# Reshaping a nanobody against FlgN

The target is the flagellar protein FlgN from Spirochaetota, possibly a single domain of it.

Target sequence: MKKVTEKSVGEFLEILREFLRLEESKTGLLTGKKFRELDRLCSREEKLIPRIIELEAEKNSFLESDILLSGRLADQLRDLETVRENLRLRIETNNRILDDYKKILDFYQLRSGGKIVYAKDGKQRLADRSIYEKKI

Starting nanobody, numbered sequentially along the chain: EVQLVESGGGLVQPGGSLRLSCAASGRTPSVHAMGWFRQAPGQEREFVALISRDGKKIDYSDSAKGRFTISRDNAKNTVYLQMNSLKPEDTGVYFCAARKSPRDIKQYWGQGTQVTVSS

In silico complex, binder last:
Amino acid sequence: MKKVTEKSVGEFLEILREFLRLEESKTGLLTGKKFRELDRLCSREEKLIPRIIELEAEKNSFLESDILLSGRLADQLRDLETVRENLRLRIETNNRILDDYKKILDFYQLRSGGKIVYAKDGKQRLADRSIYEKKI
Amino acid sequence: EVQLVESGGGLVQPGGSLRLSCAASGRTPSVHAMGWFRQAPGQEREFVALISRDGKKIDYSDSAKGRFTISRDNAKNTVYLQMNSLKPEDTGVYFCAARKSPRDIKQYWGQGTQVTVSS
């Protein structure tokens, strides 16, 4: 049985905070229409996902046992939930921006007689929802 | 929405005994794991003992093993800590702790009861 410790929750916090920073940068890249930088950012997020999945499973298994938490571990887990909620809200914001861009592109295509004006590799990725939401 | 109230602390000589009680109350007082932590001045709160909801899983710290016995009465939502062969090192504030459900990270604490072991 893998043990959840102050160290392992600290690692989880660091990774989620890095993911949150990437999602915060994503908002700026979306509004600035910097599609190549957006592609690189999504690749960085993909590299974090396998470890996040592993750490989430370890945390859930630990909490399913009949255990009591030290004060410090309880505080760390509370911080973890705060970061997760902030991440969820940022992802939701970024998804709304992507949905709006999709609507604008569809409208522009209709007025342009169906011609795709910006249908290149980076724009197709704009229609994709966050990989965090899909994998986690 | 759960309140934990400890009792049974006091002053006792080395080798003596005390029985601590902790009752869970409030709107929904039923809890899962319950147990005890203690804190000496200037030190971090340390684990003493825990008991699962069904009473089948019981854990003790190394310092408590063989001297302390934890039990619970689910009809009263109460946990007990029988402390025998008390030592000056056992001196501190004893806090009751409880979790409401397995997946919830929220843990409830009592206000603490003082245990003093001195000649």

Every structure and outcome here is a computed prediction, with nothing measured in a lab.

## 1. A33P

Is A33P an upgrade? No, it is predicted to be more of a sidegrade. In CDR1, Ala33 rests against the target's Leu68. Proline keeps that contact and reaches target Asp66, as does binder Lys57, to no clear benefit. The starting design remains the reference, the design to beat.

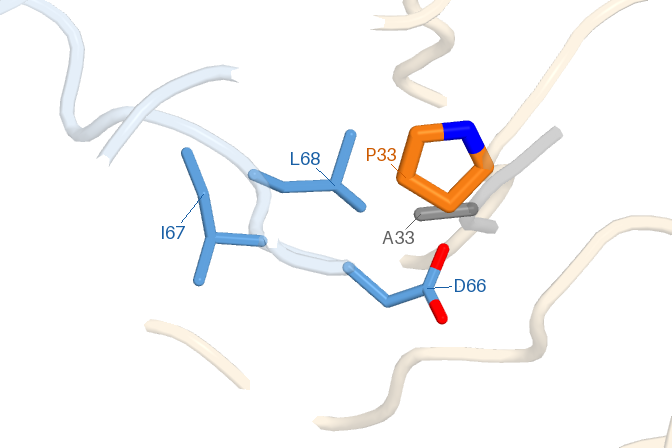
A33P beside target Asp66, Ile67 and Leu68, with the old side chain gray, the new one orange and the target's residues blue. Throughout, dashed lines are the polar contacts of just the one model drawn; the discussion ignores those that don't recur across predictions.

## 2. R99S

Does R99S weaken the interaction? Yes, the modelled interaction weakens. Arg99, in CDR3, lies against the target's Leu63, Ile67 and Leu68 and hydrogen-bonds to the Ile67 backbone. The variant cannot be placed reliably, but serine is probably too short for either job.

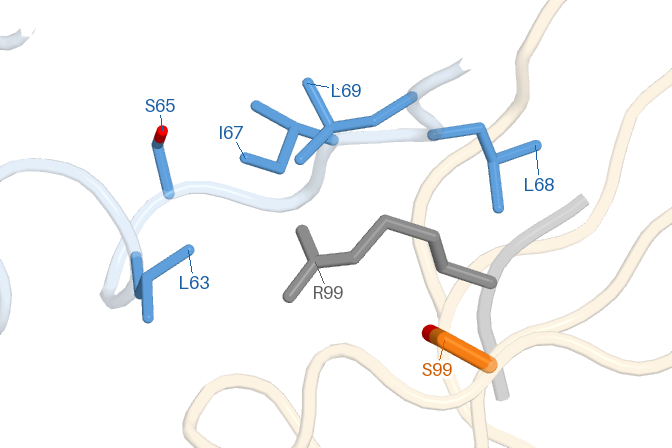
R99S among target Leu63, Ile67, Leu68 and Leu69.

## 3. P102G

Which way does affinity move with P102G? Upward, by prediction, and this variant becomes the reference. Pro102 in CDR3 presses on target Glu64, whereas glycine only grazes it and Leu63. Binder Ala33 gains target Ile67, and binder Arg99 gains Leu69, so a more flexible loop may let other residues settle closer.

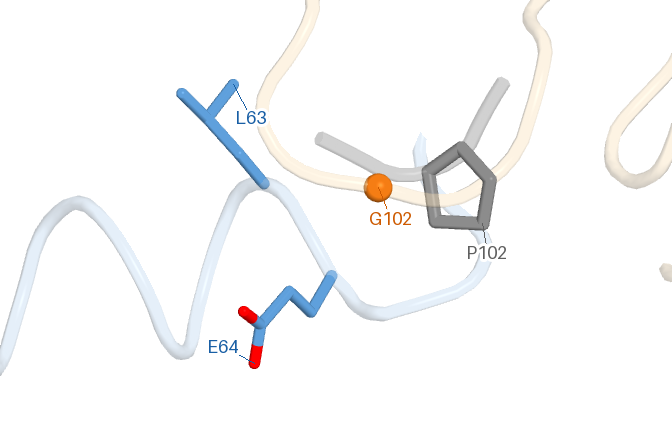
P102G next to target Leu63 and Glu64.

## 4. S101A and R103V

Consider S101A with R103V. Does the pair raise, lower or preserve binding? It raises predicted binding, and both changes carry forward. In CDR3, Ser101 has no stable partner, but alanine meets the target's Glu64 and Ser65. Valine gives up Arg103's salt bridge to Glu64 and only skims the target, while binder Arg53 gains a salt bridge and a backbone hydrogen bond to target Asp66. Neither change can be credited alone.

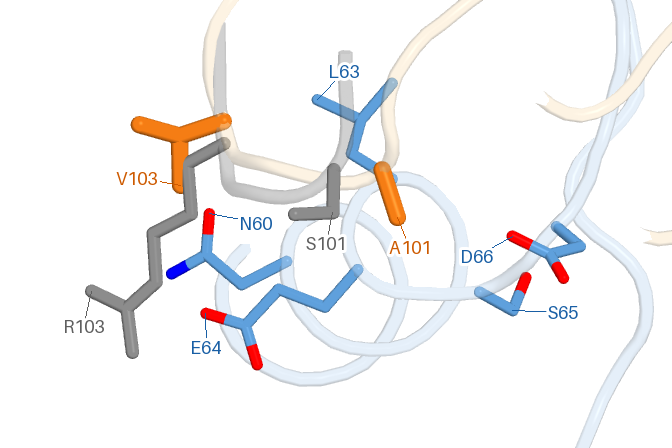
S101A and R103V with target Asn60, Glu64, Ser65 and Asp66.

## 5. A33W and M34F

Would you expect A33W with M34F to destabilise the complex? Yes, the predicted loss is large, leaving no trustworthy placement. In the reference, Ala33 touches target Asp66 and Met34 just reaches Leu68. These aromatic rings may crowd the target's loop or distort CDR1.

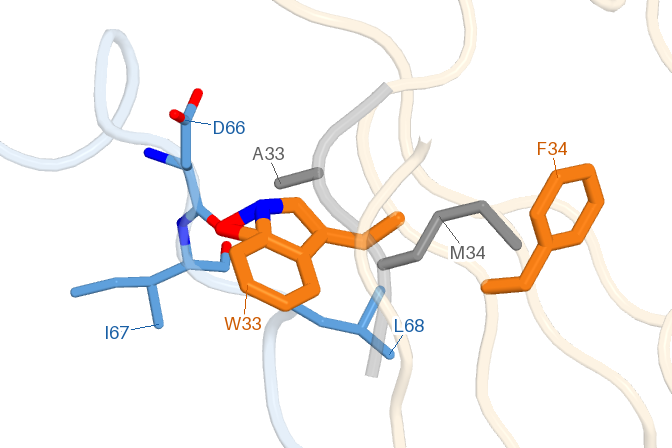
A33W and M34F near target Asp66, Ile67 and Leu68.

## 6. D104S

Is D104S a gain, a loss or neutral for binding? A predicted loss. Asp104 in CDR3 has no lasting contact, and serine merely brushes target Leu63. Binder Arg99 gains hydrogen bonds to the target's backbone, but Arg53 loses its bonds to target Asp66 and Ala101 leaves Glu64, suggesting an unfavorable loop shift.

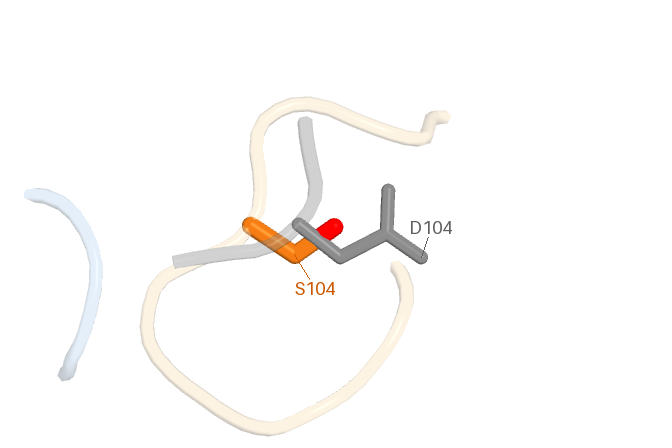
D104S, with no target residue close enough to draw.

## 7. R99K

Does R99K count as an upgrade? No, it is a computed sidegrade, and Arg99 stays. Lysine keeps arginine's hydrogen bond to the target's Leu63 backbone and its contact with Ile67, though it packs less widely and binder Arg53 loses its salt bridge. Either long, positive side chain seems to serve.

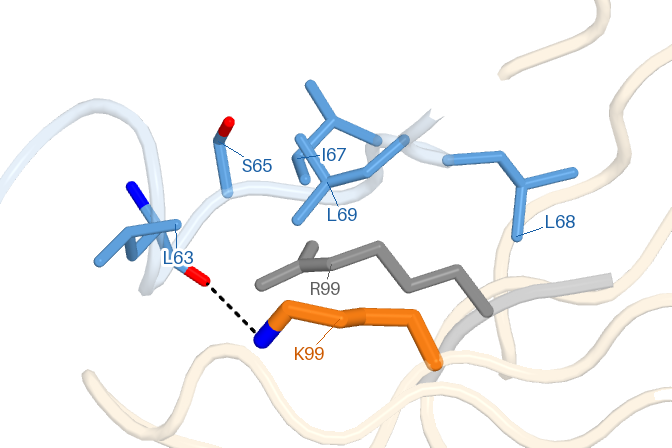
R99K among target Leu63, Ile67 and Leu69.

## 8. S30I

Is the interaction weaker with S30I? Yes, it is predicted to be far weaker. Neither residue at this CDR1 position holds on to the target, so direct contacts do not explain the drop. Elsewhere, the Arg53 salt bridge to target Asp66 disappears, as does a backbone hydrogen bond between binder Gly102 and target Leu63.

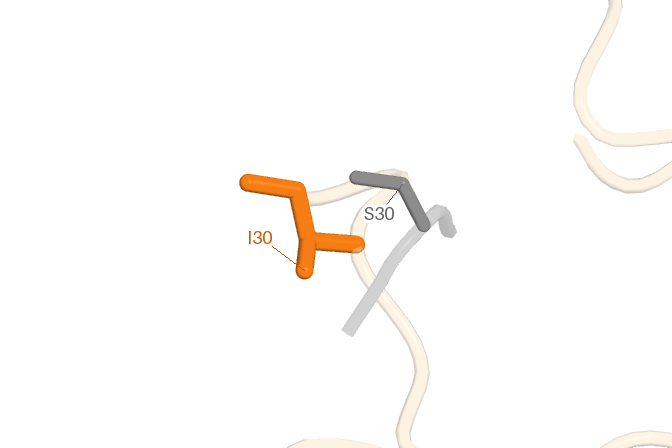
S30I, with the old binder laid onto the new pose and no target residue near enough to draw.

## 9. G35L and A101S

Where does affinity go with G35L and A101S? Steeply downward in the prediction, with no dependable bound arrangement. Gly35 in CDR1 sits just within reach of target Leu68, so leucine may fill space that residue needs. Restoring Ser101 may also cost alanine's contacts with target Glu64 and Ser65.

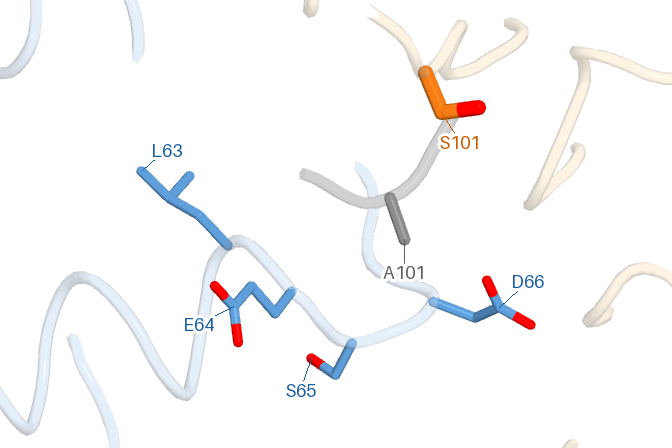
A101S laid onto the earlier design's pose, near target Glu64 and Ser65.

## 10. P29S, D54S and V103G

Take P29S, D54S and V103G together. Is binding raised, lowered or preserved? Computed binding is lowered. Binder positions 29 (CDR1) and 54 (CDR2) have no regular partner before or after, and Gly103, like valine, only skims the target. The cost may be indirect, since binder Arg53 loses its bonds to target Asp66 and Ala101 parts from Glu64.

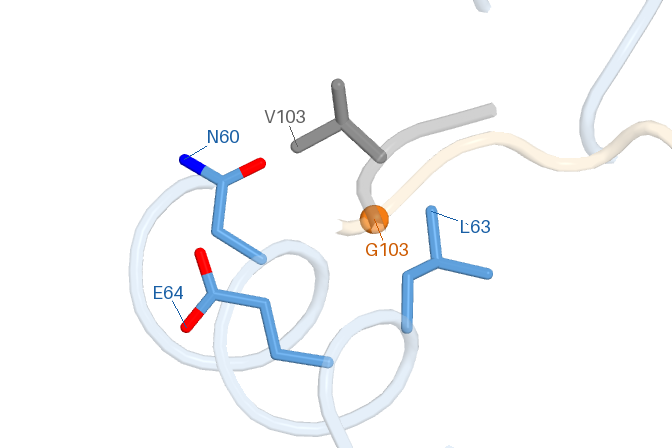
V103G beside target Asn60, Leu63 and Glu64.

## 11. H32G and V103G

Should H32G with V103G destabilise the complex? Yes, it is expected to be less stable. In CDR1, Gly32 makes a faint contact with target Asp66 that histidine lacks, while Gly103 no longer reaches target Asn60. The binder's Arg53 salt bridge goes again. Both variants containing V103G fare worse, but neither isolates it.

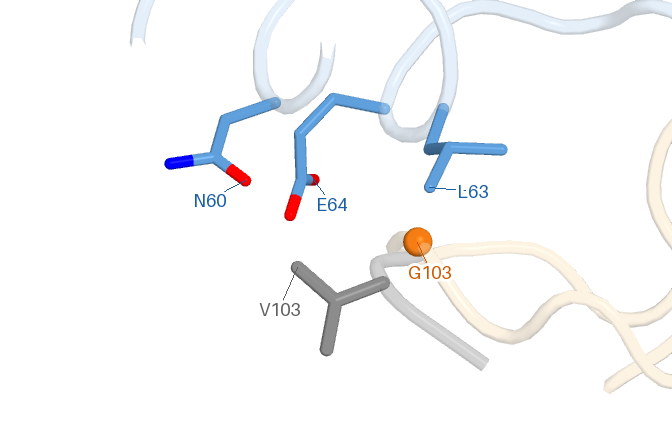
V103G with target Asn60, Leu63 and Glu64.

## 12. R53Y and A97M

Would you call R53Y with A97M a gain, a loss or neutral? A large predicted loss, with no convincing placement. Tyrosine in CDR2 cannot reproduce Arg53's salt bridge to target Asp66, and methionine may overfill the spot where CDR3's Ala97 meets target Leu68. Either could be responsible.

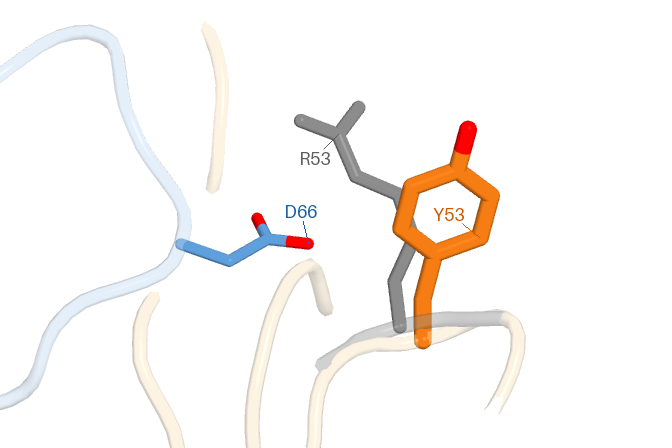
R53Y laid onto the earlier design's pose, beside target Asp66.

## 13. G35D, R99E and G102N

Do G35D, R99E and G102N make an upgrade? No, a severe computed downgrade, and the binder's position becomes uncertain. Aspartate puts charge near the target's hydrophobic Leu68. Glutamate cannot donate Arg99's hydrogen bond to the target's Leu63 backbone, and asparagine may disturb Gly102's bond to the same residue. Their effects cannot be separated.

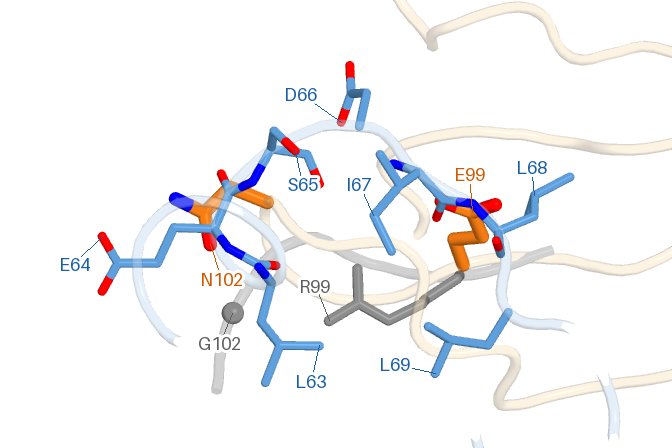
R99E and G102N laid onto the earlier design's pose, along target Leu63 to Leu69.

## 14. R53K, K57T and A101D

Do R53K, K57T and A101D weaken the interaction? Yes, the predicted weakening is large, and no clear pose emerges. In the reference's CDR2, Arg53 bonds to target Asp66 and Lys57 lightly touches it. Shortening both and placing aspartate beside target Glu64 plausibly makes a poorer match for this acidic stretch.

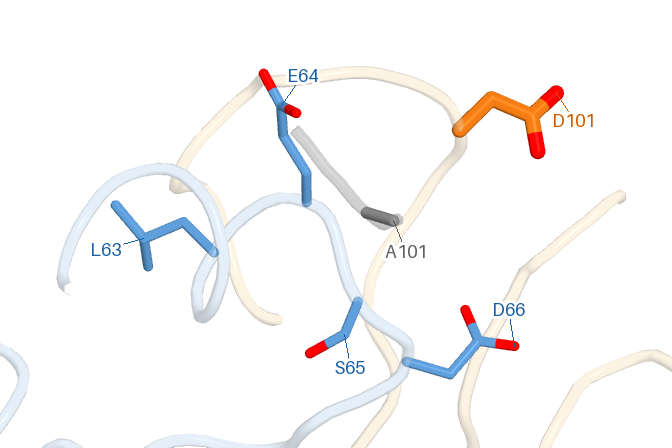
A101D laid onto the earlier design's pose, near target Glu64, Ser65 and Asp66.

## 15. H32G, R99K and D104S

Which direction does affinity take with H32G, R99K and D104S? Predicted affinity rises, making this the reference. Lys99 keeps arginine's hydrogen bond to target Leu63 and its contacts with Ile67 and Leu69. Ser104 now brushes Leu63, while position 32 still has no steady partner.

Binder Val103 settles against target Asn60 and Glu64, and Lys57 hydrogen-bonds to the Asp66 backbone, although other contacts go, including binder Glu44's salt bridge to target Arg72. None of these changes appears in an earlier improvement, so they may depend on one another.

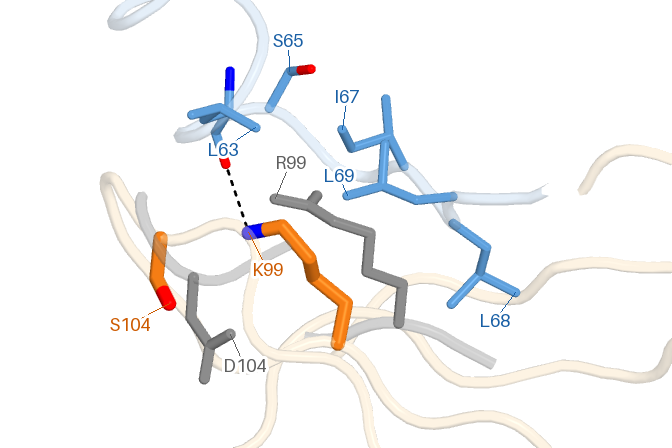
R99K and D104S with target Leu63, Ile67 and Leu69.

## 16. K99G and S104V

Consider K99G with S104V. Does binding rise, fall or hold? It is predicted to fall sharply, with no reliable pose. Glycine removes the side chain that bonds to target Leu63 and covers Ile67 and Leu69. That is a likely cause, though valine in place of Ser104, near Leu63, may contribute.

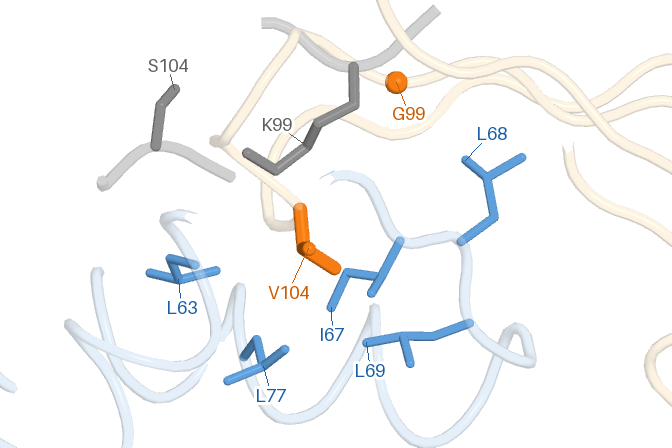
K99G and S104V among target Leu63, Ile67, Leu69 and Leu77.

## 17. K99N

Would you expect K99N to destabilise the complex? Yes, the modelled complex suffers badly and its arrangement is unclear. Asparagine can donate hydrogen bonds, but it is uncharged and probably too short to follow lysine past target Ile67 to the Leu63 backbone.

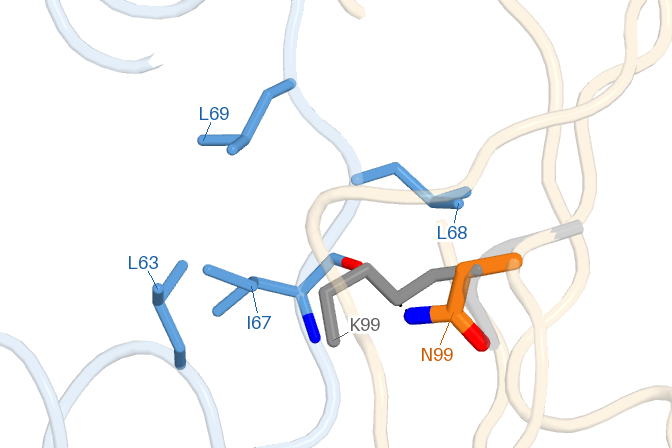
K99N near target Leu63, Ile67 and Leu69.

## 18. A33L

Is A33L a gain, a loss or neutral? A large computed loss, with no credible placement. Ala33 sits against target Asp66. Compact proline is tolerated here earlier, while leucine and the tryptophan-containing variant fare badly, which suggests limited room.

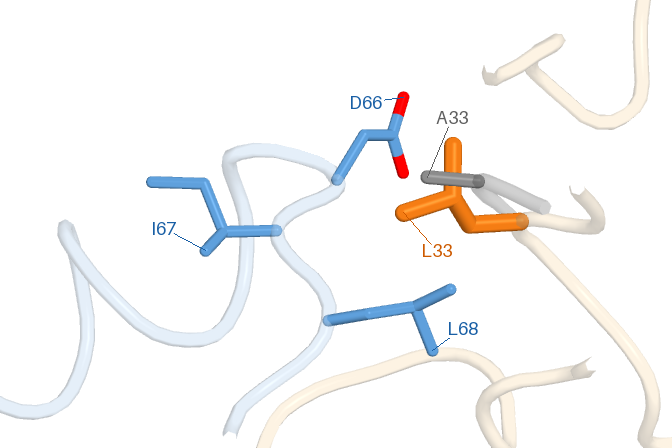
A33L beside target Asp66, Ile67 and Leu68.

## What the predictions favor

Variant 15 is the best design, carrying H32G, R99K, S101A, P102G, R103V and D104S. It is predicted to bind far better than the start, with moderate confidence in its interface.

Final sequence: EVQLVESGGGLVQPGGSLRLSCAASGRTPSVGAMGWFRQAPGQEREFVALISRDGKKIDYSDSAKGRFTISRDNAKNTVYLQMNSLKPEDTGVYFCAAKKAGVSIKQYWGQGTQVTVSS

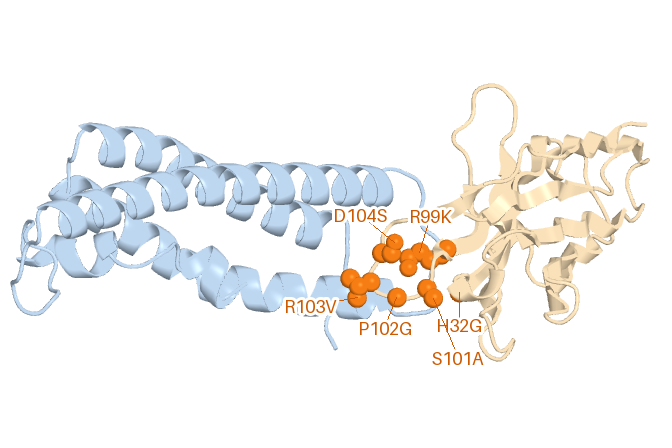
The whole final complex, with the target pale blue, the binder pale orange and side chains that differ from the start as orange spheres.

The predictions favor hydrophobic cover for the target's Ile67–Leu69 loop and adjoining helices. Binder Phe37, Leu50 and Ala97 surround target Leu68, Gln107 hydrogen-bonds to the Leu69 backbone, and Ile105 spans target Leu63, Leu69 and Leu77. These roles rest on modelled contacts, since none of these binder residues is changed alone.

Binder position 99 does best with a long, positive side chain, lysine or arginine, that packs and reaches the target's backbone. Glycine is favored over proline at 102, with Ala101 and Val103 favored as a pair. Positive CDR2 residues appear to suit target Asp66, and Gly32 and Ser104 are supported only together with Lys99.

The predictions argue against short residues at 99, bulk at 33 and isoleucine at 30. Less certainly, because the changes come in groups, they also discourage larger residues at 35 and 97, acidic ones at 99 and 101, and glycine at 103.